The target was a restriction endonuclease type IV Mrr domain-containing protein from unclassified Candidatus Bathyarchaeota, possibly just one domain of it.

Target sequence: MSLIELTVEYFKAVGYDVRRDVELQGRWNIRWKFDLLLEDDFGLLRGVWIRNWKRTVGVNVVLMLDRASEDVGLGKPLLIANGFSISAYAYATRRGIELLTFEEILGFLRKSAMMPHRYIPE

Starting minibinder sequence: DEYEEEIERIERIVRRYERHRYITREDAQRLARFLNDEQQRKDDDEDYDPEFERRMQRILEGVFEAIEYYDEYYGLSEESRRRRRRRRRRRRQ

Here is the predicted structure of the unmutated complex.
């Protein structure tokens, strides 16, 4: 199972409807690509970027996601990577952006796999 | 090739902005599109560089401030913000 597929399973398990590879155009004449678009039970949408890079993800990527989400009118943005810089965390805290590591996602899925069918919505 | 020509254009835009603190709306949008495209590319061979990160943060903050300033000045972003504010106020009623 690919890392992207594991990430999708994670969001489904926490209660989101998940769409992949979504492009949205905002008012700045930029086509923003989101690896995932999450929808909660209330119809609120969140855009997700996934960066499986060896290096730490910096604030420039987080800032760009923040502006992409604002341009297309999405809710709390979410960025997934192997690690983030101190500046990335600082920016994300100020702006209300969620940062997750793949280690955190894998940890959740390992615990869920030890208890069959327990909390994945159909 | 076209990618190399675009890099040279982007470098000129960045140098002008950093030296003079001046960027047109068109150049700001072009730079934002370029940097968005670059951050989507897989970059497994480069190490984290905190000085590059700080430089990019300053540039990006300036770029988006310029885009929003020009949108407000010419009325396009202002109309959108008014519609959004009206929707939020009606939800409170």
């Amino acid at each position: 199972m690919s890392l992207i597929e594991l990430t999708v399973e994670y969001f489904k398990a926490v209660g989101y409807d998940v769409r992949r590879d979504v492009e949205l155009q905002g008012r700045w004449n930029i086509r923003w690509k989101f690896d995932l678009l999450l929808e909660d039970d209330f119809g609120l949408l969140r855009g997700v970027w996934i960066r499986n890079w060896k290096r730490t993800v910096g604030v420039n990527v987080v800032l760009m996601l923040d502006r992409a989400s604002e341009d297309v009118g999405l809710g709390k943005p979410l960025l997934i990577a192997n690690g983030f810089s101190i500046s990335a965390y600082a920016y994300a805290t100020r702006r209300g952006i969620e940062l997750l590591t793949f280690e955190e996602i894998l940890g959740f899925l390992r615990k869920s796999a030890m208890m069959p069918h327990r909390y994945i919505p159909e | 090739d076209e990618y190399e020509e675009e890099i040279e254009r982007i470098e000129r835009i960045v140098r002008r902005y950093e030296r003079h603190r001046y960027i047109t709306r068109e150049d700001a949008q072009r730079l934002a599109r370029f940097l968005n495209d670059e951050q989507q590319r897989k970059d497994d061979d480069e190490d984290y560089d905190p000085e590059f990160e700080r430089r990019m943060q300053r540039i990006l903050e300036g770029v988006f401030e310029a885009i929003e300033y020009y949108d407000e000045y010419y009325g396009l972003s202002e109309e959108s913000r008014r519609r959004r504010r009206r929707r939020r106020r009606r939800r409170r009623q």

Nothing was measured in a lab: every structure and outcome was a computed prediction.

The first trial, D44P in a binder loop, made predicted binding stronger. The aspartate had rested against the target's K54, whereas the proline lay against its W53. A proline ring offers a nonpolar surface to tryptophan and restricts the backbone, and either may have helped. The neighbouring binder residue D43 lost its salt bridge to the target's R55, but the binder's F64 and E68 gained contacts with the target's W32 and W28, respectively. This design became the baseline.

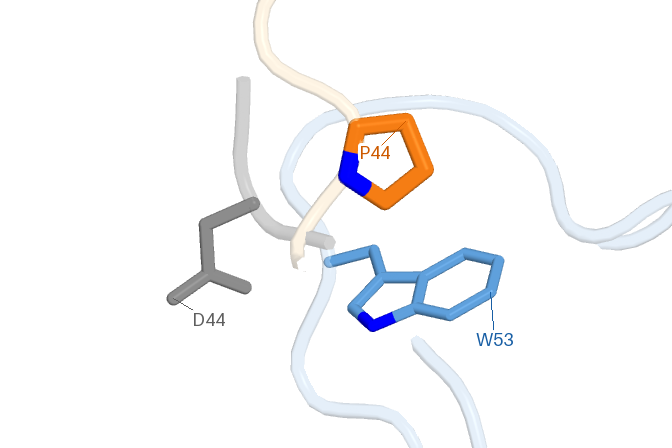
D44P beside the target's W53, with the old binder overlaid on the new pose, the old side chain gray, the new one orange and target residues blue. Only one of the repeated predictions is pictured each time, with dashes for its possible hydrogen bonds; the text counts only contacts that most of the models share.

With D43E, next door in the loop, the binder was again predicted to bind better. The aspartate had leaned on the target's W53. Glutamate, one carbon longer, lay along W53, K54 and R55 and hydrogen-bonded to the backbone of the last two, so reach probably mattered. The binder's second helix also changed its contacts: A32, L35 and E38 met the target's I30, W32 and M64, while Q29 and R33 lost backbone hydrogen bonds to the target. The new baseline carried both substitutions.

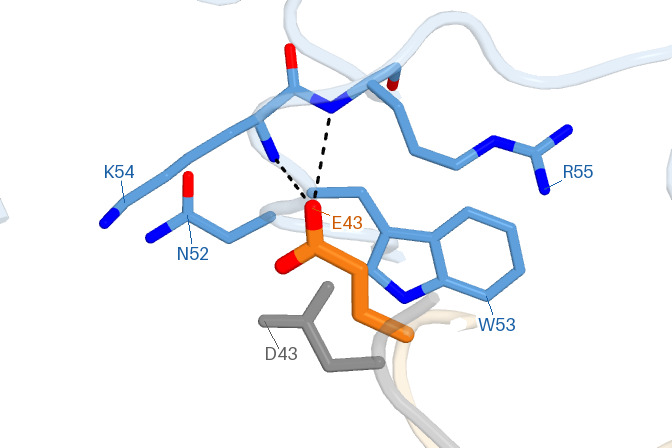
D43E with the target's N52, W53, K54 and R55.

E53M, in the binder's third helix, weakened predicted binding. The glutamate had sat against the target's G58 and V59, hydrogen-bonding to the V59 backbone and to S85. Methionine could not replace those bonds and touched N60 instead, while the binder's E43 lost its hold on the target's R55. The site appeared to need a polar hydrogen-bond acceptor, and E53 stayed.

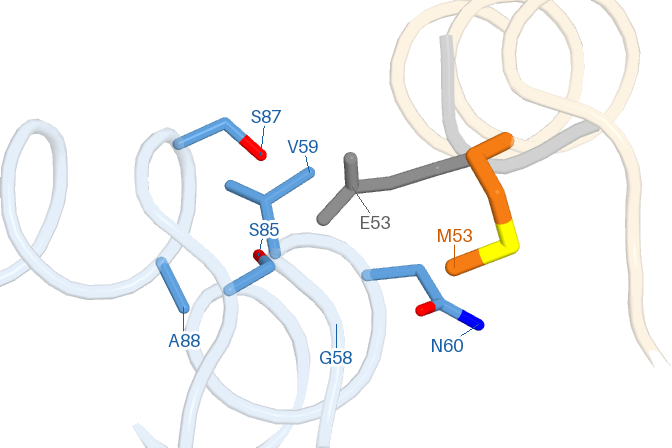
E53M with the target's G58, V59, N60, S85, S87 and A88.

Predicted binding was about the same after the loop substitution Y48R. The tyrosine had lain against the target's T56 and S85, and the arginine found no lasting partner. New contacts from the binder's D45 and D47 to the target's R55 may have compensated. Like every substitution that made no clear difference, it was not carried forward.

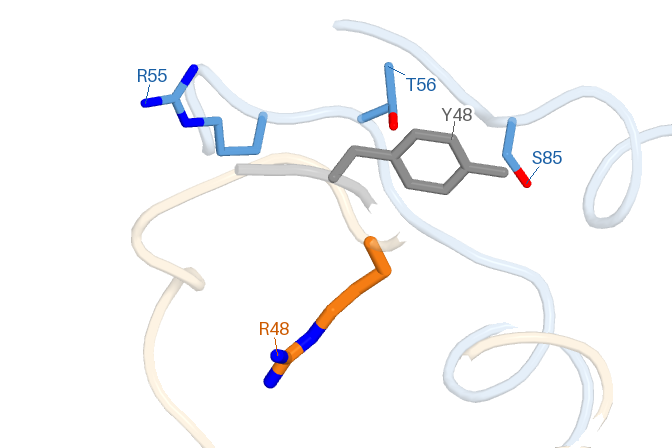
Y48R with the target's R55, T56 and S85.

S80D, in the fourth helix, also left predicted binding essentially unchanged. The serine had only grazed the target's R27, and the aspartate formed no stable contact despite its complementary charge. The second helix reverted to its earlier arrangement, with Q29 and R33 engaging the target in place of A32, L35 and E38.

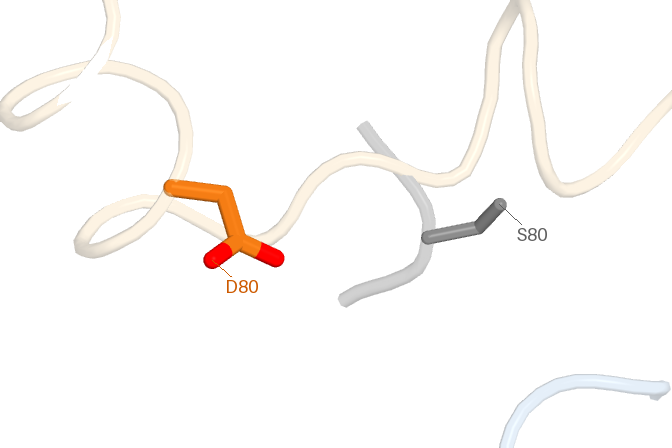
S80D with the old binder overlaid on the new pose and no target residue near enough to draw.

The binder was predicted to bind worse with L35G, in the second helix. Leucine had nestled against the target's W32, whereas glycine only brushed M64, and the binder's Q40 lost its hydrogen bond to the target's K33. Glycine both removes nonpolar surface and tends to loosen a helix, and either could have explained the loss. The baseline kept L35.

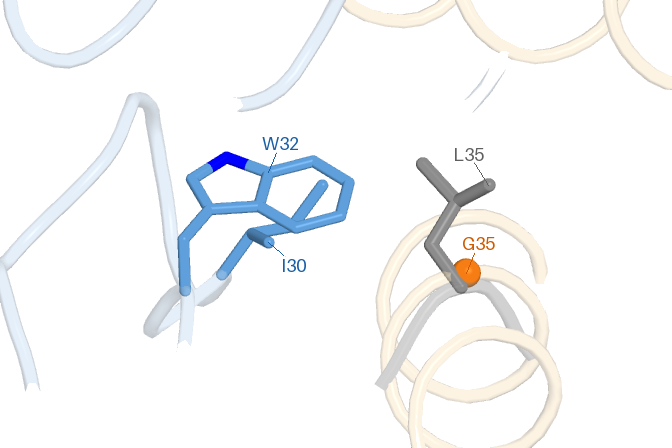
L35G with the target's I30 and W32.

D47W, in the loop after the second helix, gave weaker predicted binding and was dropped. The aspartate had been at the edge of the target's R55, and the much larger tryptophan merely skimmed R55 and T56. The binder shifted on the target, and its second helix reverted as it had with S80D. Losing a negative charge near an arginine may have contributed.

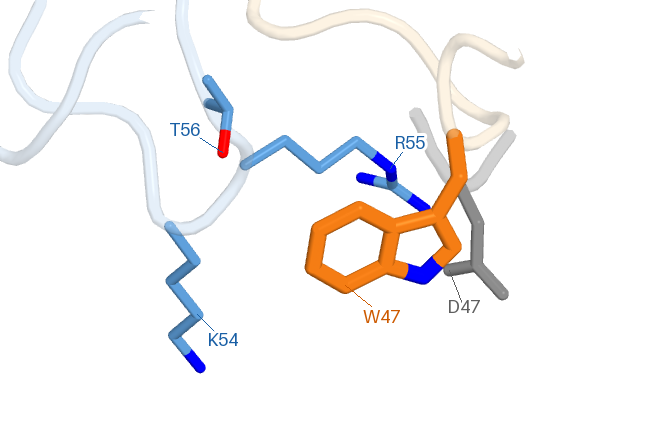
D47W with the target's K54, R55 and T56.

For D71S, in the third helix, predicted binding held level. The aspartate had rested on the target's W28, and the serine instead hydrogen-bonded to the backbone of R27. That bond may have offset losses elsewhere, which included the salt bridge from the binder's E68 to the target's R67.

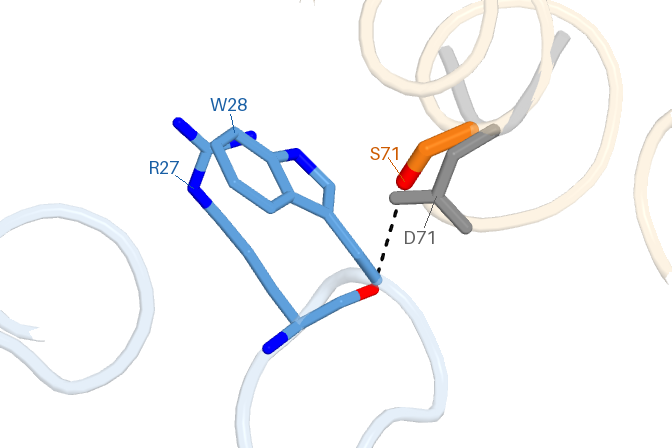
D71S with the target's R27 and W28.

K42P made no appreciable difference to predicted binding. Lysine and proline alike had only marginal contact with the target's W53. The loop tolerated another proline, but unlike P44 this one gained no real contact with the tryptophan.

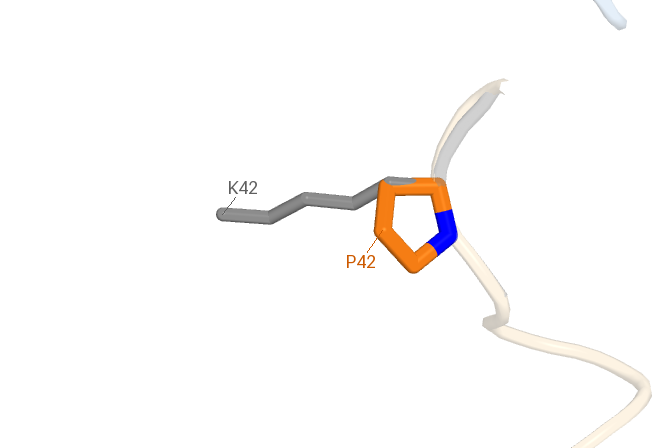
K42P, with no target residue near enough to draw.

With D47Y, predicted binding was weaker, so D47 stayed. Tyrosine, like the aspartate, scarcely reached the target's R55, and the binder shifted, with the same second-helix reversion. Both aromatic replacements thus removed a charge and added bulk without gaining a firm contact. The sparse contacts did not reveal which change mattered.

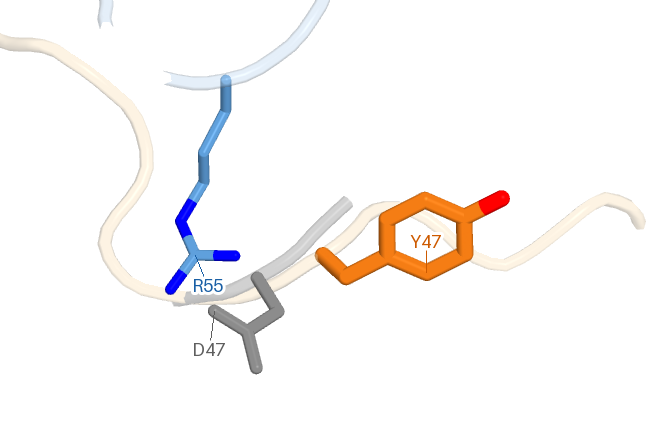
D47Y with the target's R55.

Shortening a third-helix side chain with I67V left the binder predicted to bind about as well. Isoleucine had pressed against the target's W28, while valine only brushed I30. That contact with W28 seemed dispensable, perhaps because the binder's D71 and L76 also lay against the ring.

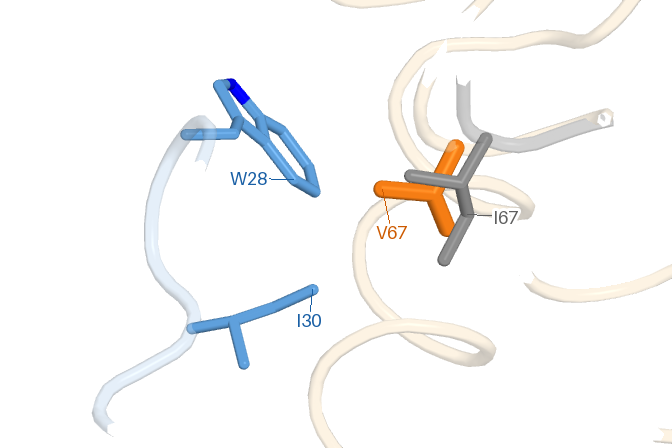
I67V with the target's W28 and I30.

F64D, a turn earlier in that helix, was predicted to bind worse. The phenylalanine had fitted among the target's W32, L63, M64 and R67, a largely nonpolar patch well suited to an aromatic ring. Aspartate kept the R67 contact and formed a salt bridge with R27, but gave up the rest, and the binder's Y48 came away from the target's T56 and S85. The new charge pair apparently could not repay the lost packing, and F64 was retained.

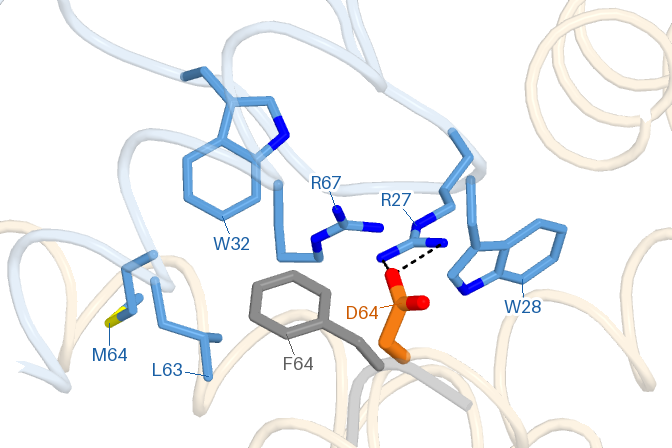
F64D with the target's R27, W28, W32, L63, M64 and R67.

Y48F had little effect on predicted binding. Phenylalanine preserved the tyrosine's contacts with the target's T56 and S85 and added R55, while the binder shifted and its second helix reverted. Taken with Y48R, this suggested that neither the hydroxyl nor the ring was essential here.

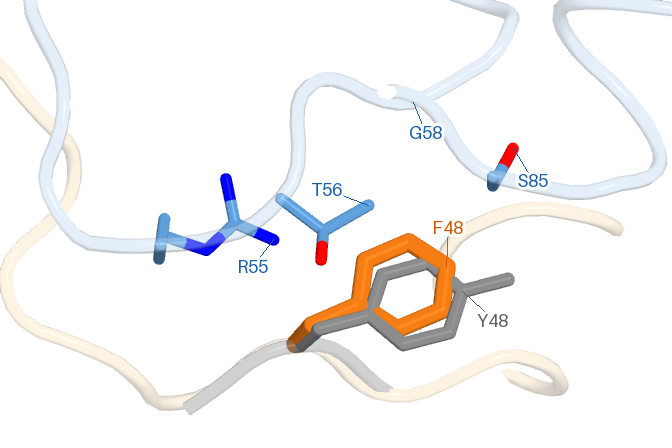
Y48F with the target's R55, T56, G58 and S85.

After L76N, in the loop following the third helix, predicted binding stayed near the baseline. Leucine had touched the target's W28, and the polar asparagine made no persistent contact. As with I67V, losing one neighbour of W28 was tolerated. The second helix reverted here too, a change that accompanied both neutral and weaker predictions and so explained little by itself.

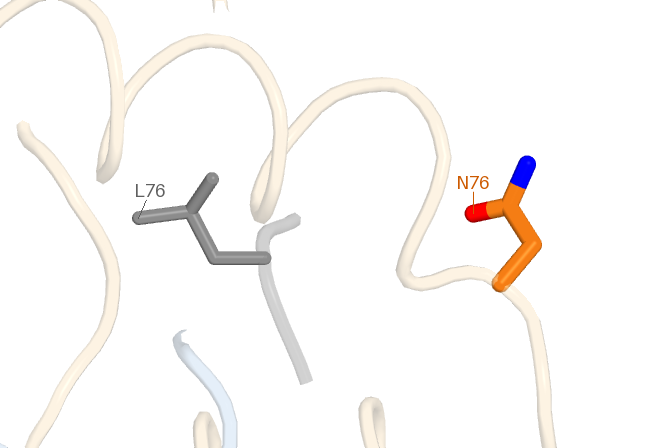
L76N with the old binder overlaid on the new pose and no target residue near enough to draw.

The loop charge reversal E46R neither strengthened nor weakened predicted binding noticeably. Both side chains only grazed the target's R55, so the charge was probably too peripheral to matter. A new contact between the binder's R25 and the target's W28 brought no evident benefit.

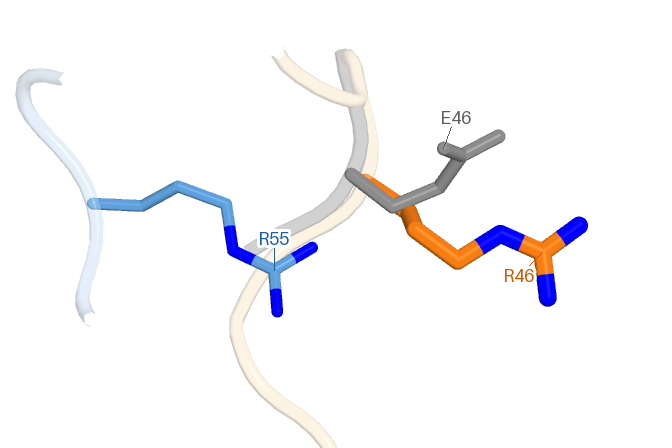
E46R with the target's R55.

M56P, in the third helix, made predicted binding far weaker and was discarded. Methionine had lain against the target's N60, which proline hardly reached. The binder's Q40 also lost its hydrogen bond to the target's K33, and E43 and P44 no longer lay against R55. Proline lacks the backbone hydrogen that a helix needs, so a distorted helix plausibly spread the damage beyond this position.

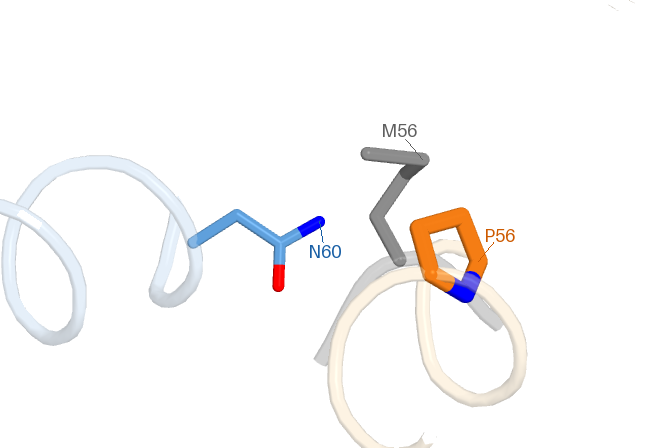
M56P with the target's N60.

With the loop substitution S77Q, predicted binding was much the same. Neither serine nor glutamine kept in contact with the target, and an added contact between the binder's D71 and the target's R27 had no apparent effect.

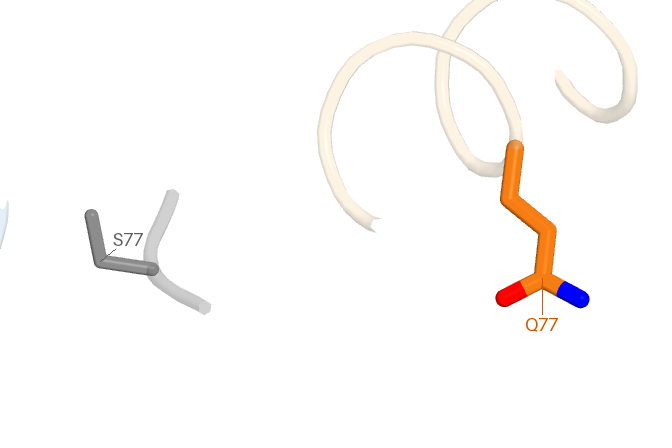
S77Q with the old binder overlaid on the new pose and no target residue near enough to draw.

The best design overall carried just D44P and D43E. It was predicted to bind far better than the starting design, with a confidently modelled interface.

Final sequence: DEYEEEIERIERIVRRYERHRYITREDAQRLARFLNDEQQRKEPDEDYDPEFERRMQRILEGVFEAIEYYDEYYGLSEESRRRRRRRRRRRRQ

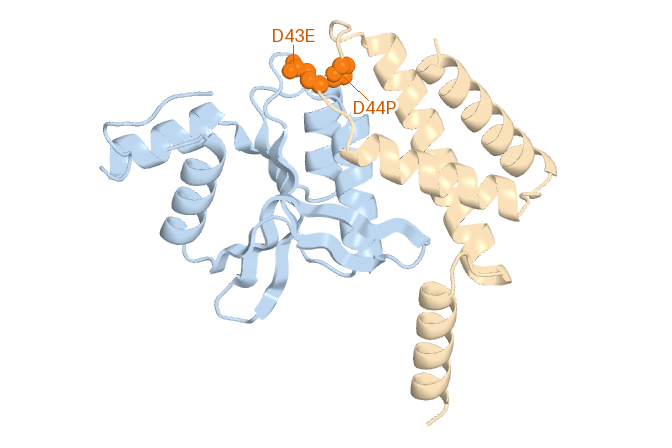
The final complex, with the target pale blue, the binder pale orange and the side chains that differed from the start as orange spheres.

The predictions favored a binder loop fitted to the target's W53, K54 and R55, with proline at binder position 44 and a glutamate at 43 long enough to reach the target backbone. They also favored a hydrogen-bond acceptor at 53, facing the target's V59 and S85, and large nonpolar side chains at 35 and 64, against its W32 and the patch around L63 and M64. Methionine suited position 56, beside the target's N60, and aspartate suited 47. Binder positions 42, 46, 48, 67, 71, 76, 77 and 80 tolerated the substitutions tried. The changes to avoid were proline within the third helix, glycine at 35, aromatic bulk at 47, and trading either the hydrogen bonds of E53 for nonpolar contact or the ring of F64 for a negative charge.